Client: The target is ClpS, the adapter protein of the ATP-dependent Clp protease, from Candidatus Pelagibacteraceae. The binder is a nanobody.

The target sequence, possibly a single domain, is: MKKKLDIIEKIKDQKKNKKPTLYKIIILNDDFTTMEFVVKILIMFLNKSKRQAVSLMTKVHNEGSAVCGLYAMDIAITIQKKIHNYSRINLQPLKCIIK

The starting nanobody is: EVQLLESGGGEVQPGGSLRLSCAASGFTLGFGAMSWYRQAPGKQREWVSTIGFGGGTEYAESVKGRFTISRDNAKNTLYLQMSSLRAEDTAVYYCARNPNMRANVGDESDYDVWGQGTLVTVKP

Co-folded model of the target and the binder:
């Protein structure tokens, strides 16, 4: 009985210790990116619903930036690269950062 | 395909009223700023009014107190209610969209989509 409880607690500790550090993806306002493009990016790359995307776009408009997701570093870098590449192909200066 | 279509122009007596409409298709009219411009014969096109993303309105000094800009997001339509019309208000009226994240009146060059225009004639 004690050995099984010890194994279960070690499994719990392993799962806890393997949690990745999460980083913020932050979308920045600018003068030339369109509102519809920001909404599209949030839906396509950050898994937002239409309603969530409009809310976050409005926050970027009003406050200059918004935290739009939390990801492990490798995933955050991949998402950032995809967003920037897609934005430049579409002639949008949209910038996002990872913190 | 993004389009804007104005309607509601016509002939009116001095002191009269008209309501112009601008139907938007291919985009959500509430995303960005919308403006009315006008062009009188032989003159450059001039800014009349803007409604911003947050619903704030701005007016050219020559139309303040006489014109009211509004929009109905459910109908995807922009309006210009004109009253106390004068001969100098005779022009082709255009609606235009500024889709950018920064809400402002901006310059004419910031507007990427324009309607074909609707003629307003105020009889002398």
């Amino acid at each position: 009985m004690k050995k099984k409880l010890d194994i279960i607690e070690k499994i719990k500790d392993q799962k806890k210790n393997k949690k990745p550090t999460l980083y913020k993806i932050i979308i920045l306002n600018d003068d030339f990116t369109t509102m519809e493009f920001v909404v599209k990016i949030l839906i396509m790359f950050l898994n937002k619903s239409k309603r969530q995307a409009v809310s976050l776009m409005t926050k970027v408009h009003n406050e200059g930036s918004a935290v739009c997701g939390l990801y492990a570093m490798d995933i955050a870098i991949t998402i950032q690269k995809k967003i920037h590449n897609y934005s430049r192909i579409n002639l949008q200066p949209l910038k996002c950062i990872i913190k | 395909e993004v389009q804007l279509l104005e309607s509601g122009g016509g002939e009116v007596q001095p002191g009269g009223s008209l309501r112009l409409s601008c139907a938007a298709s291919g985009f959500t009219l509430g995303f960005g700023a919308m403006s009315w411009y006008r062009q009188a014969p032989g003159k450059q096109r001039e800014w009349v009014s803007t409604i911003g993303f947050g619903g704030g309105t701005e007016y050219a000094e020559s139309v303040k107190g006489r014109f009211t800009i509004s929009r109905d997001n459910a109908k995807n339509t922009l309006y210009l209610q004109m009253s106390s019309l004068r001969a100098e208000d005779t022009a082709v009226y255009y609606c235009a969209r500024n889709p950018n994240m920064r809400a402002n009146v901006g310059d004419e060059s910031d507007y990427d989509v324009w309607g074909q225009g609707t003629l307003v004639t105020v009889k002398p």

What does the site look like?

Consultant: It combines a target loop, N29 to T34, which includes the acidic D30 and D31, with a helical surface made of M35, E36, V38, V39, V54, M57, T58, V60 and H61. Numbering runs sequentially along each chain, with no antibody scheme. All structures and outcomes here are computed predictions, untested by experiment.

Client: The first trial is F53Q, in the binder's CDR2. What happens?

Consultant: F53 rests against the target's M35, M57, T58 and H61. With glutamine there, the nanobody is predicted to bind far more weakly than the start. No reliable pose emerges, but a flexible amide probably covers this patch less well than a flat ring.

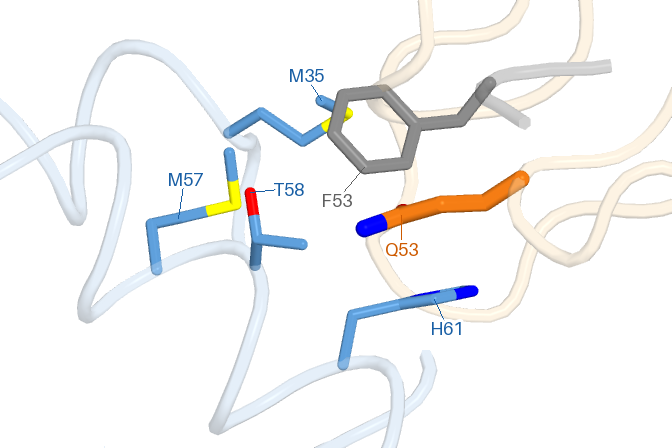
F53Q beside target M35, M57, T58 and H61, with the old side chain gray, the new one orange and target residues blue. Dashes in these pictures mark polar contacts in a single prediction; the description keeps to bonds found in a majority of the models.

Client: What about P99G with A103G, in CDR3?

Consultant: P99 lies against target T34 and makes a backbone-to-backbone hydrogen bond with M35, while A103 only grazes target H61. This variant is predicted to bind much more weakly, and its placement is uncertain. The glycines may make the loop too flexible, though this trial cannot separate their effects.

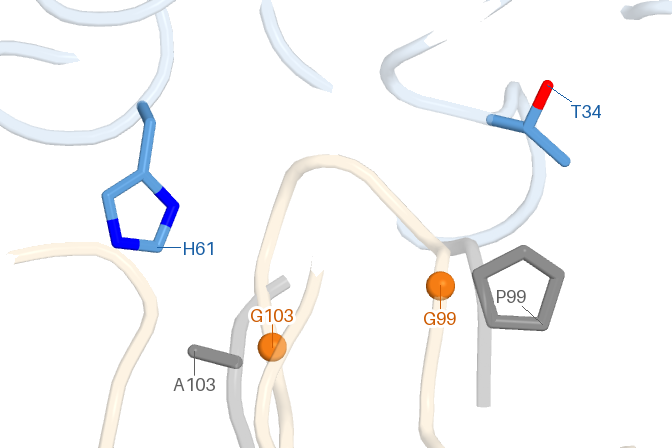
P99G and A103G with target T34 and H61.

Client: And R97N together with N100D?

Consultant: R97 forms a salt bridge with target E36, and N100 sits against target D31 and F32. The pair is predicted to bind far more weakly, with no dependable pose. Removing a positive charge and adding a negative one plausibly suits this acidic surface poorly.

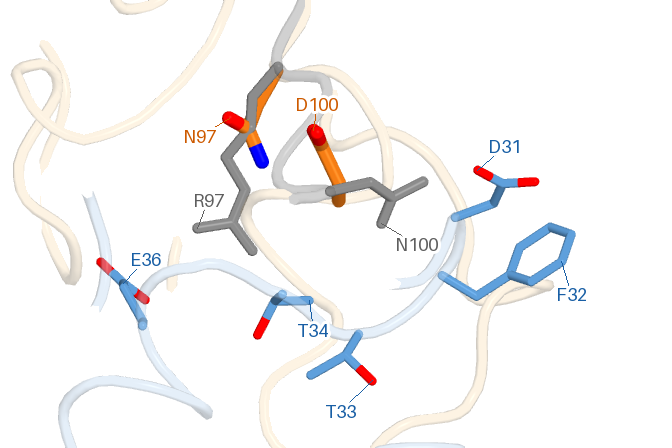
N100D and R97N, overlaid on the earlier design's pose, with target D31, F32, T33, T34 and E36.

Client: How do F27L, R97E and R102Q fare as a set?

Consultant: F27, in CDR1, brushes target E36, the salt-bridge partner of R97. R102 lies against target D31 and pairs with its charge. Compared with the start, this design is predicted to bind much more weakly. Its contacts cannot be trusted, but losing both arginines and putting a glutamate near E36 could turn attraction into repulsion.

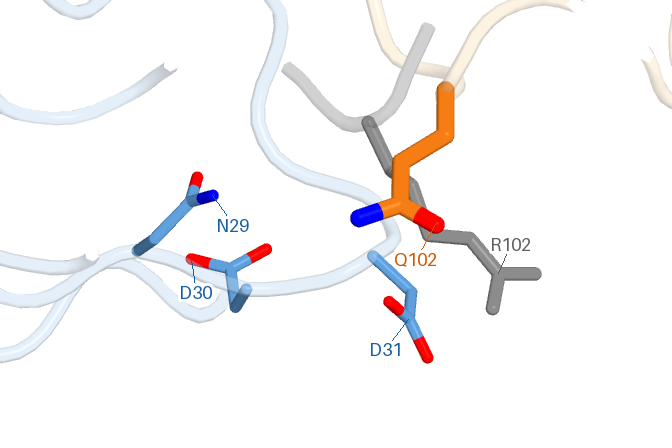
R102Q, superimposed on the earlier design's pose, with target N29, D30 and D31.

Client: What does G32D with R102H do?

Consultant: The binder's G32, in CDR1, lightly touches target M35, and R102 has its salt bridge to D31. The result is predicted to bind far more weakly and has no clear pose. Aspartate may be unwelcome beside methionine, and a mostly neutral histidine may replace arginine poorly. Either could be responsible.

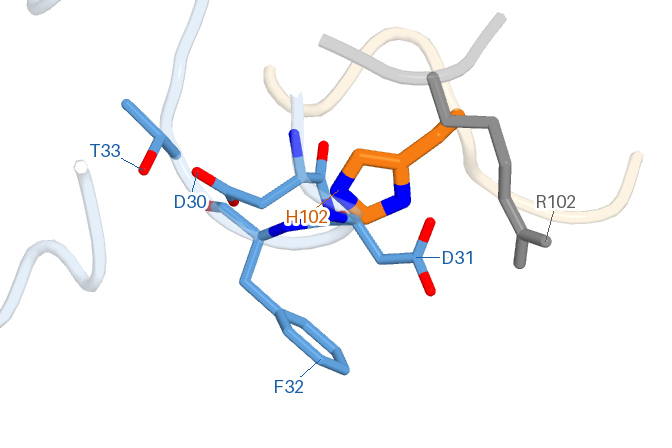
R102H, placed on the earlier design's pose, with target D30, D31, F32 and T33.

Client: Suppose the mutations are F27Y, T28G and R102V.

Consultant: F27 and T28 both skim target E36, while R102 engages D31. Again the nanobody is predicted to bind much more weakly, without a credible placement. Valine offers aspartate neither a charge nor a side-chain hydrogen bond, but the CDR1 mutations may also matter.

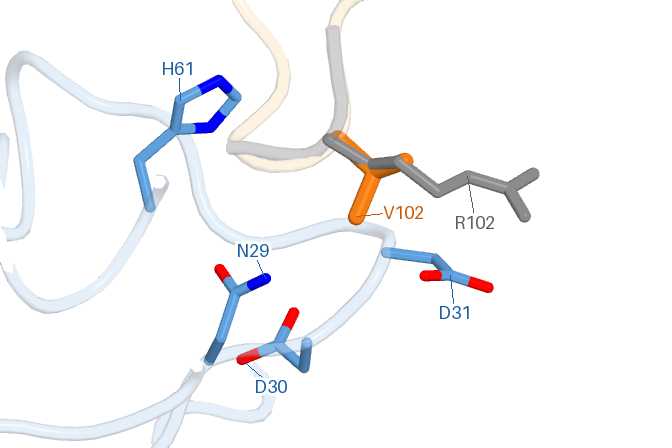
R102V with target N29, D30, D31 and H61.

Client: What of F53I, N100K and M101K?

Consultant: F53 covers the helical patch, and N100 meets target D31 and F32. M101 nestles among target N29, T33, T34, M35, V38, M57, V60 and H61, and its backbone hydrogen-bonds to H61 and the backbone of T33. This combination is predicted to bind far more weakly. No pose is dependable. Burying a lysine's charge in that largely nonpolar pocket is a likely cost, although it is not tested alone.

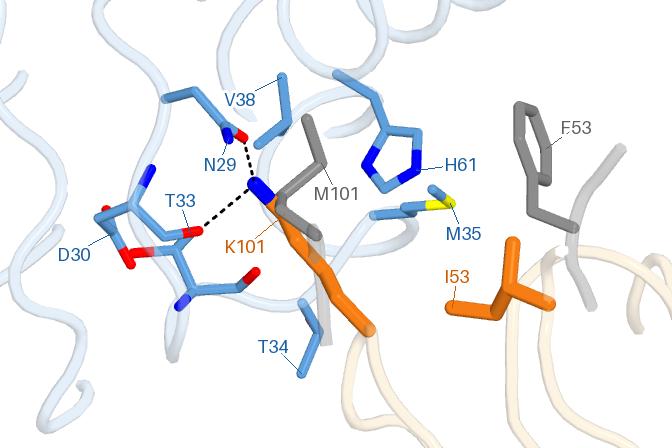
M101K and F53I with target N29, D30, T33, T34, M35, V38 and H61.

Client: And F53N by itself?

Consultant: This replaces the ring lying on target M35, M57, T58 and H61. The asparagine variant is predicted to bind much more weakly, and its position is unresolved. As with glutamine, a small amide seems unable to stand in for the ring.

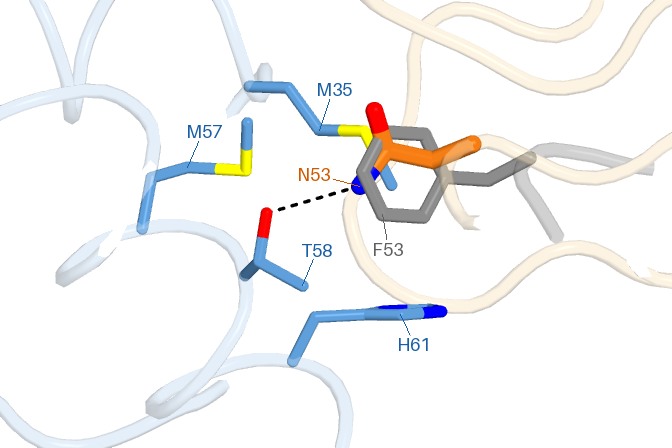
F53N with target M35, M57, T58 and H61.

Client: What does P99G do alone?

Consultant: P99 supplies the contact with target T34 and the backbone bond to M35. With glycine, the design is predicted to bind more weakly, so the start remains the current lead. The hydrogen bond survives, but the T34 contact goes. Proline probably contributes both a packing surface and a stiffer loop.

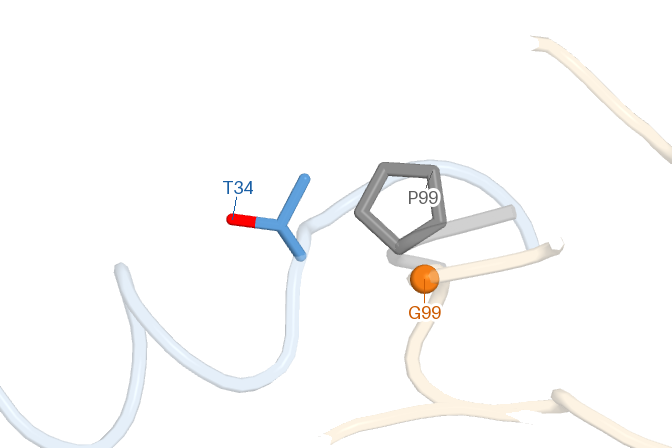
P99G with target T34.

Client: How about N104R, further along CDR3?

Consultant: N104 has no consistent contact with the target. The arginine variant is predicted to bind more tightly and becomes the current lead. R104 forms a salt bridge with target D31, while the one between R97 and target E36 drops out. A longer, positive side chain probably helps by reaching the acidic loop.

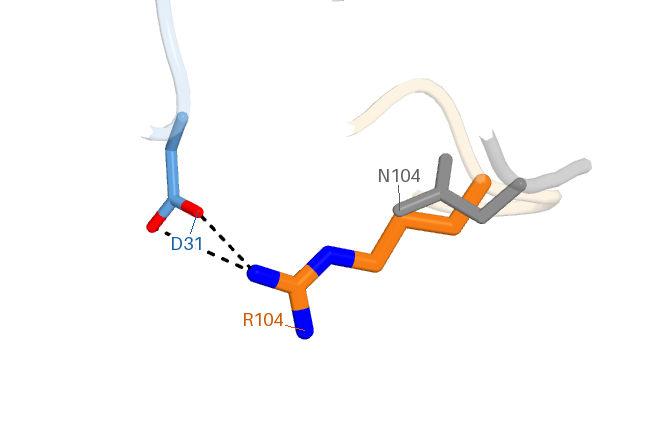
N104R with target D31.

Client: On that background, what do G52R and N100K do?

Consultant: G52, in CDR2, makes no lasting target contact. N100 here touches target F32 and hydrogen-bonds to the backbone of D31. Together the mutations give a design predicted to bind more tightly, so both join N104R in the current lead.

K100 keeps the F32 contact without the hydrogen bond, R52 finds no regular partner, and the binder's F31 loses its packing against target M57. These contacts do not explain the gain. Extra positive charge near an acidic site might, but neither mutation can be credited alone.

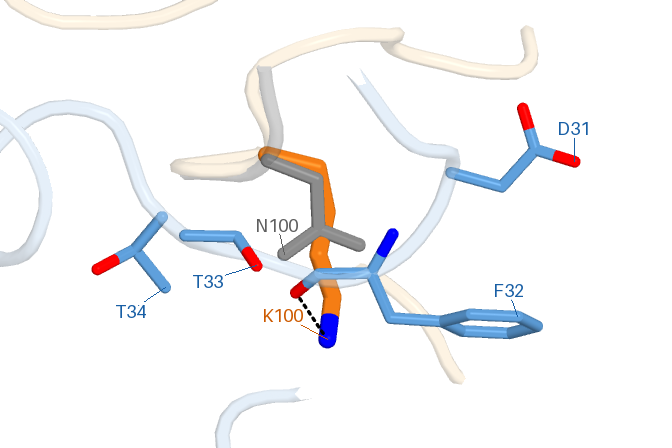
N100K with target D31, F32, T33 and T34.

Client: What happens with R102N?

Consultant: R102 now lies along target N29, D30 and D31, still salt-bridged to D31. The variant is predicted to bind about as tightly as the current lead, which keeps its arginine. N102 rests on D31 and hydrogen-bonds to N29, D31 and the backbone of D30. Those bonds apparently compensate for the lost salt bridge, at least in this more positively charged binder.

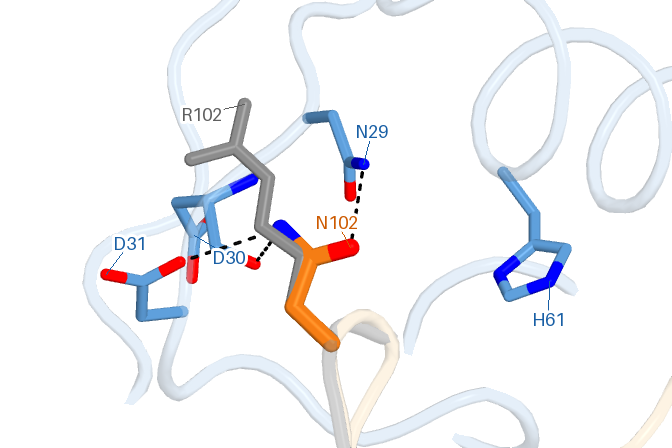
R102N with target N29, D30, D31 and H61.

Client: And R97Y, K100V and R102T together?

Consultant: In the current lead, R97 again pairs with target E36, K100 touches F32, and R102 holds the acidic loop. Replacing them gives a nanobody predicted to bind far more weakly. It has no trustworthy pose, and the combined loss of positive charge is one plausible cause.

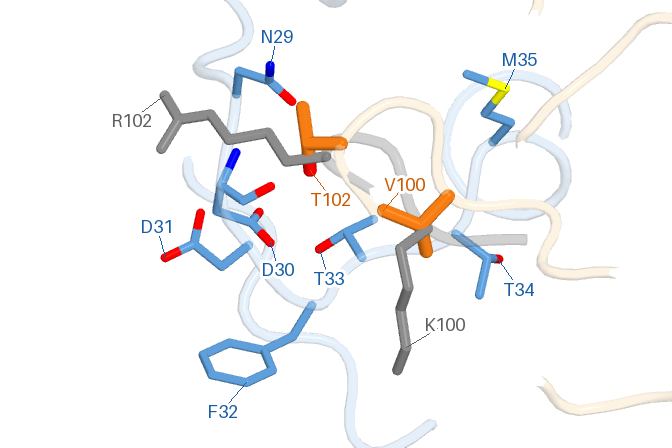
K100V and R102T, overlaid on the earlier design's pose, with target N29 through M35.

Client: What about R102Y alone?

Consultant: The arginine being replaced spans target N29, D30 and D31 and makes the D31 salt bridge. With tyrosine, the design is predicted to bind much more weakly. Y102 keeps only the packing against D31, although the binder's F31 regains target M57. Set beside R102N, this suggests that the position needs polar bonds to the loop, which the bulky ring fails to make.

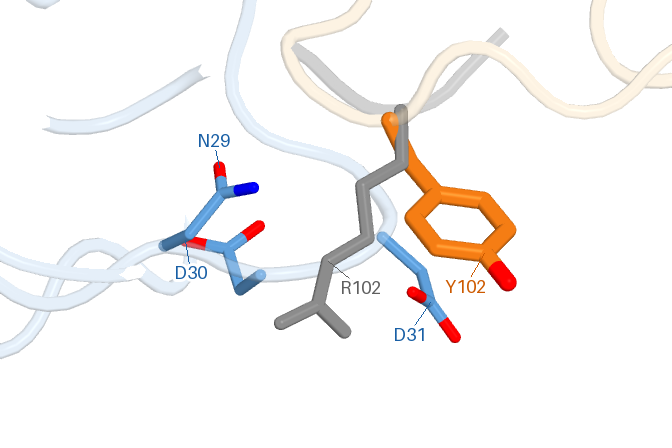
R102Y with target N29, D30 and D31.

Client: How does the set G30S, F53H and E108P turn out?

Consultant: Neither G30 in CDR1 nor E108 in CDR3 has a stable target contact, while F53 covers target M35, M57, T58 and H61. This variant is predicted to bind more tightly, and all three mutations pass into the current lead.

H53 stays against M35, T58 and H61 and adds a hydrogen bond to T58. It gives up M57, which the binder's F31 picks up. S30 grazes M35, and P108 remains without a steady partner. Histidine may work because it keeps a flat ring while offering a polar group, and removing the glutamate may suit the acidic site, but the trial isolates neither effect.

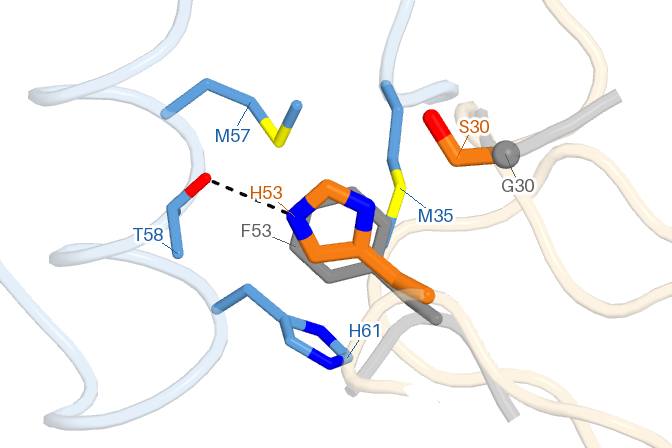
F53H and G30S with target M35, M57, T58 and H61.

Client: What if S30G puts the glycine back?

Consultant: The binder's S30 makes only glancing contact with target M35. The reverted design is predicted to bind more weakly, so serine stays. G30 grazes M35 too, leaving the difference unexplained by contacts. Serine does contribute in this background, perhaps by restraining CDR1.

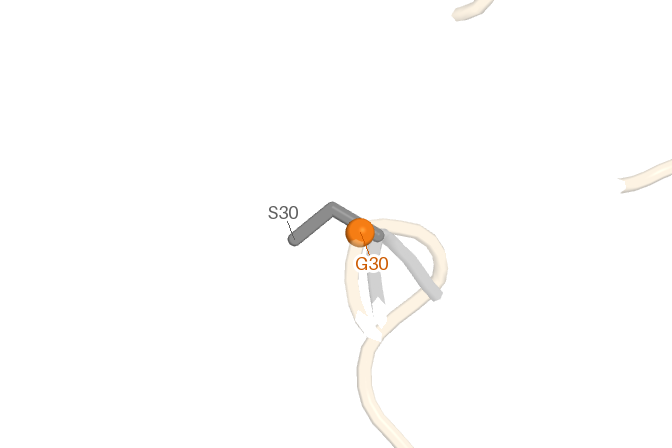
S30G, with no target residue near enough to be drawn.

Client: Which design is best overall?

Consultant: It is the one carrying G30S, G52R, F53H, N100K, N104R and E108P. It is predicted to bind far more tightly than the start, with a confidently modelled interface.

Its sequence is: EVQLLESGGGEVQPGGSLRLSCAASGFTLSFGAMSWYRQAPGKQREWVSTIRHGGGTEYAESVKGRFTISRDNAKNTLYLQMSSLRAEDTAVYYCARNPKMRARVGDPSDYDVWGQGTLVTVKP

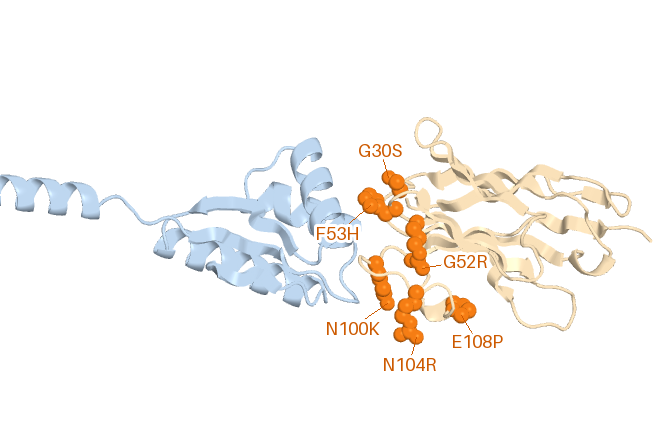
The whole final complex, with the target pale blue, the binder pale orange and side chains that differ from the start as orange spheres.

Client: So what does this target want from a binder?

Consultant: The predictions favor a CDR3 that places M101 in the largely nonpolar pocket and a rigid P99 against target T34, with backbone hydrogen bonds to target T33 and M35. Beside them, K100 rests on target F32. Position 102 does best with a side chain that bonds to the loop from N29 to D31, either arginine or, in the background tested, asparagine.

On the helices, the predictions favor rings: the binder's F31 against target V39, V54 and M57, and histidine or phenylalanine at 53 against M35, T58 and H61. They also prefer serine at binder position 30 and arginine at 104, although the salt bridges from R104 and R97 are not among the final design's contacts.

They argue against amides at 53, glycine at 30 or 99, and tyrosine at 102. Less certainly, since the evidence comes from combined mutations, they discourage burying a charge at 101, adding acidic residues at the interface, or stripping positive charge from CDR3.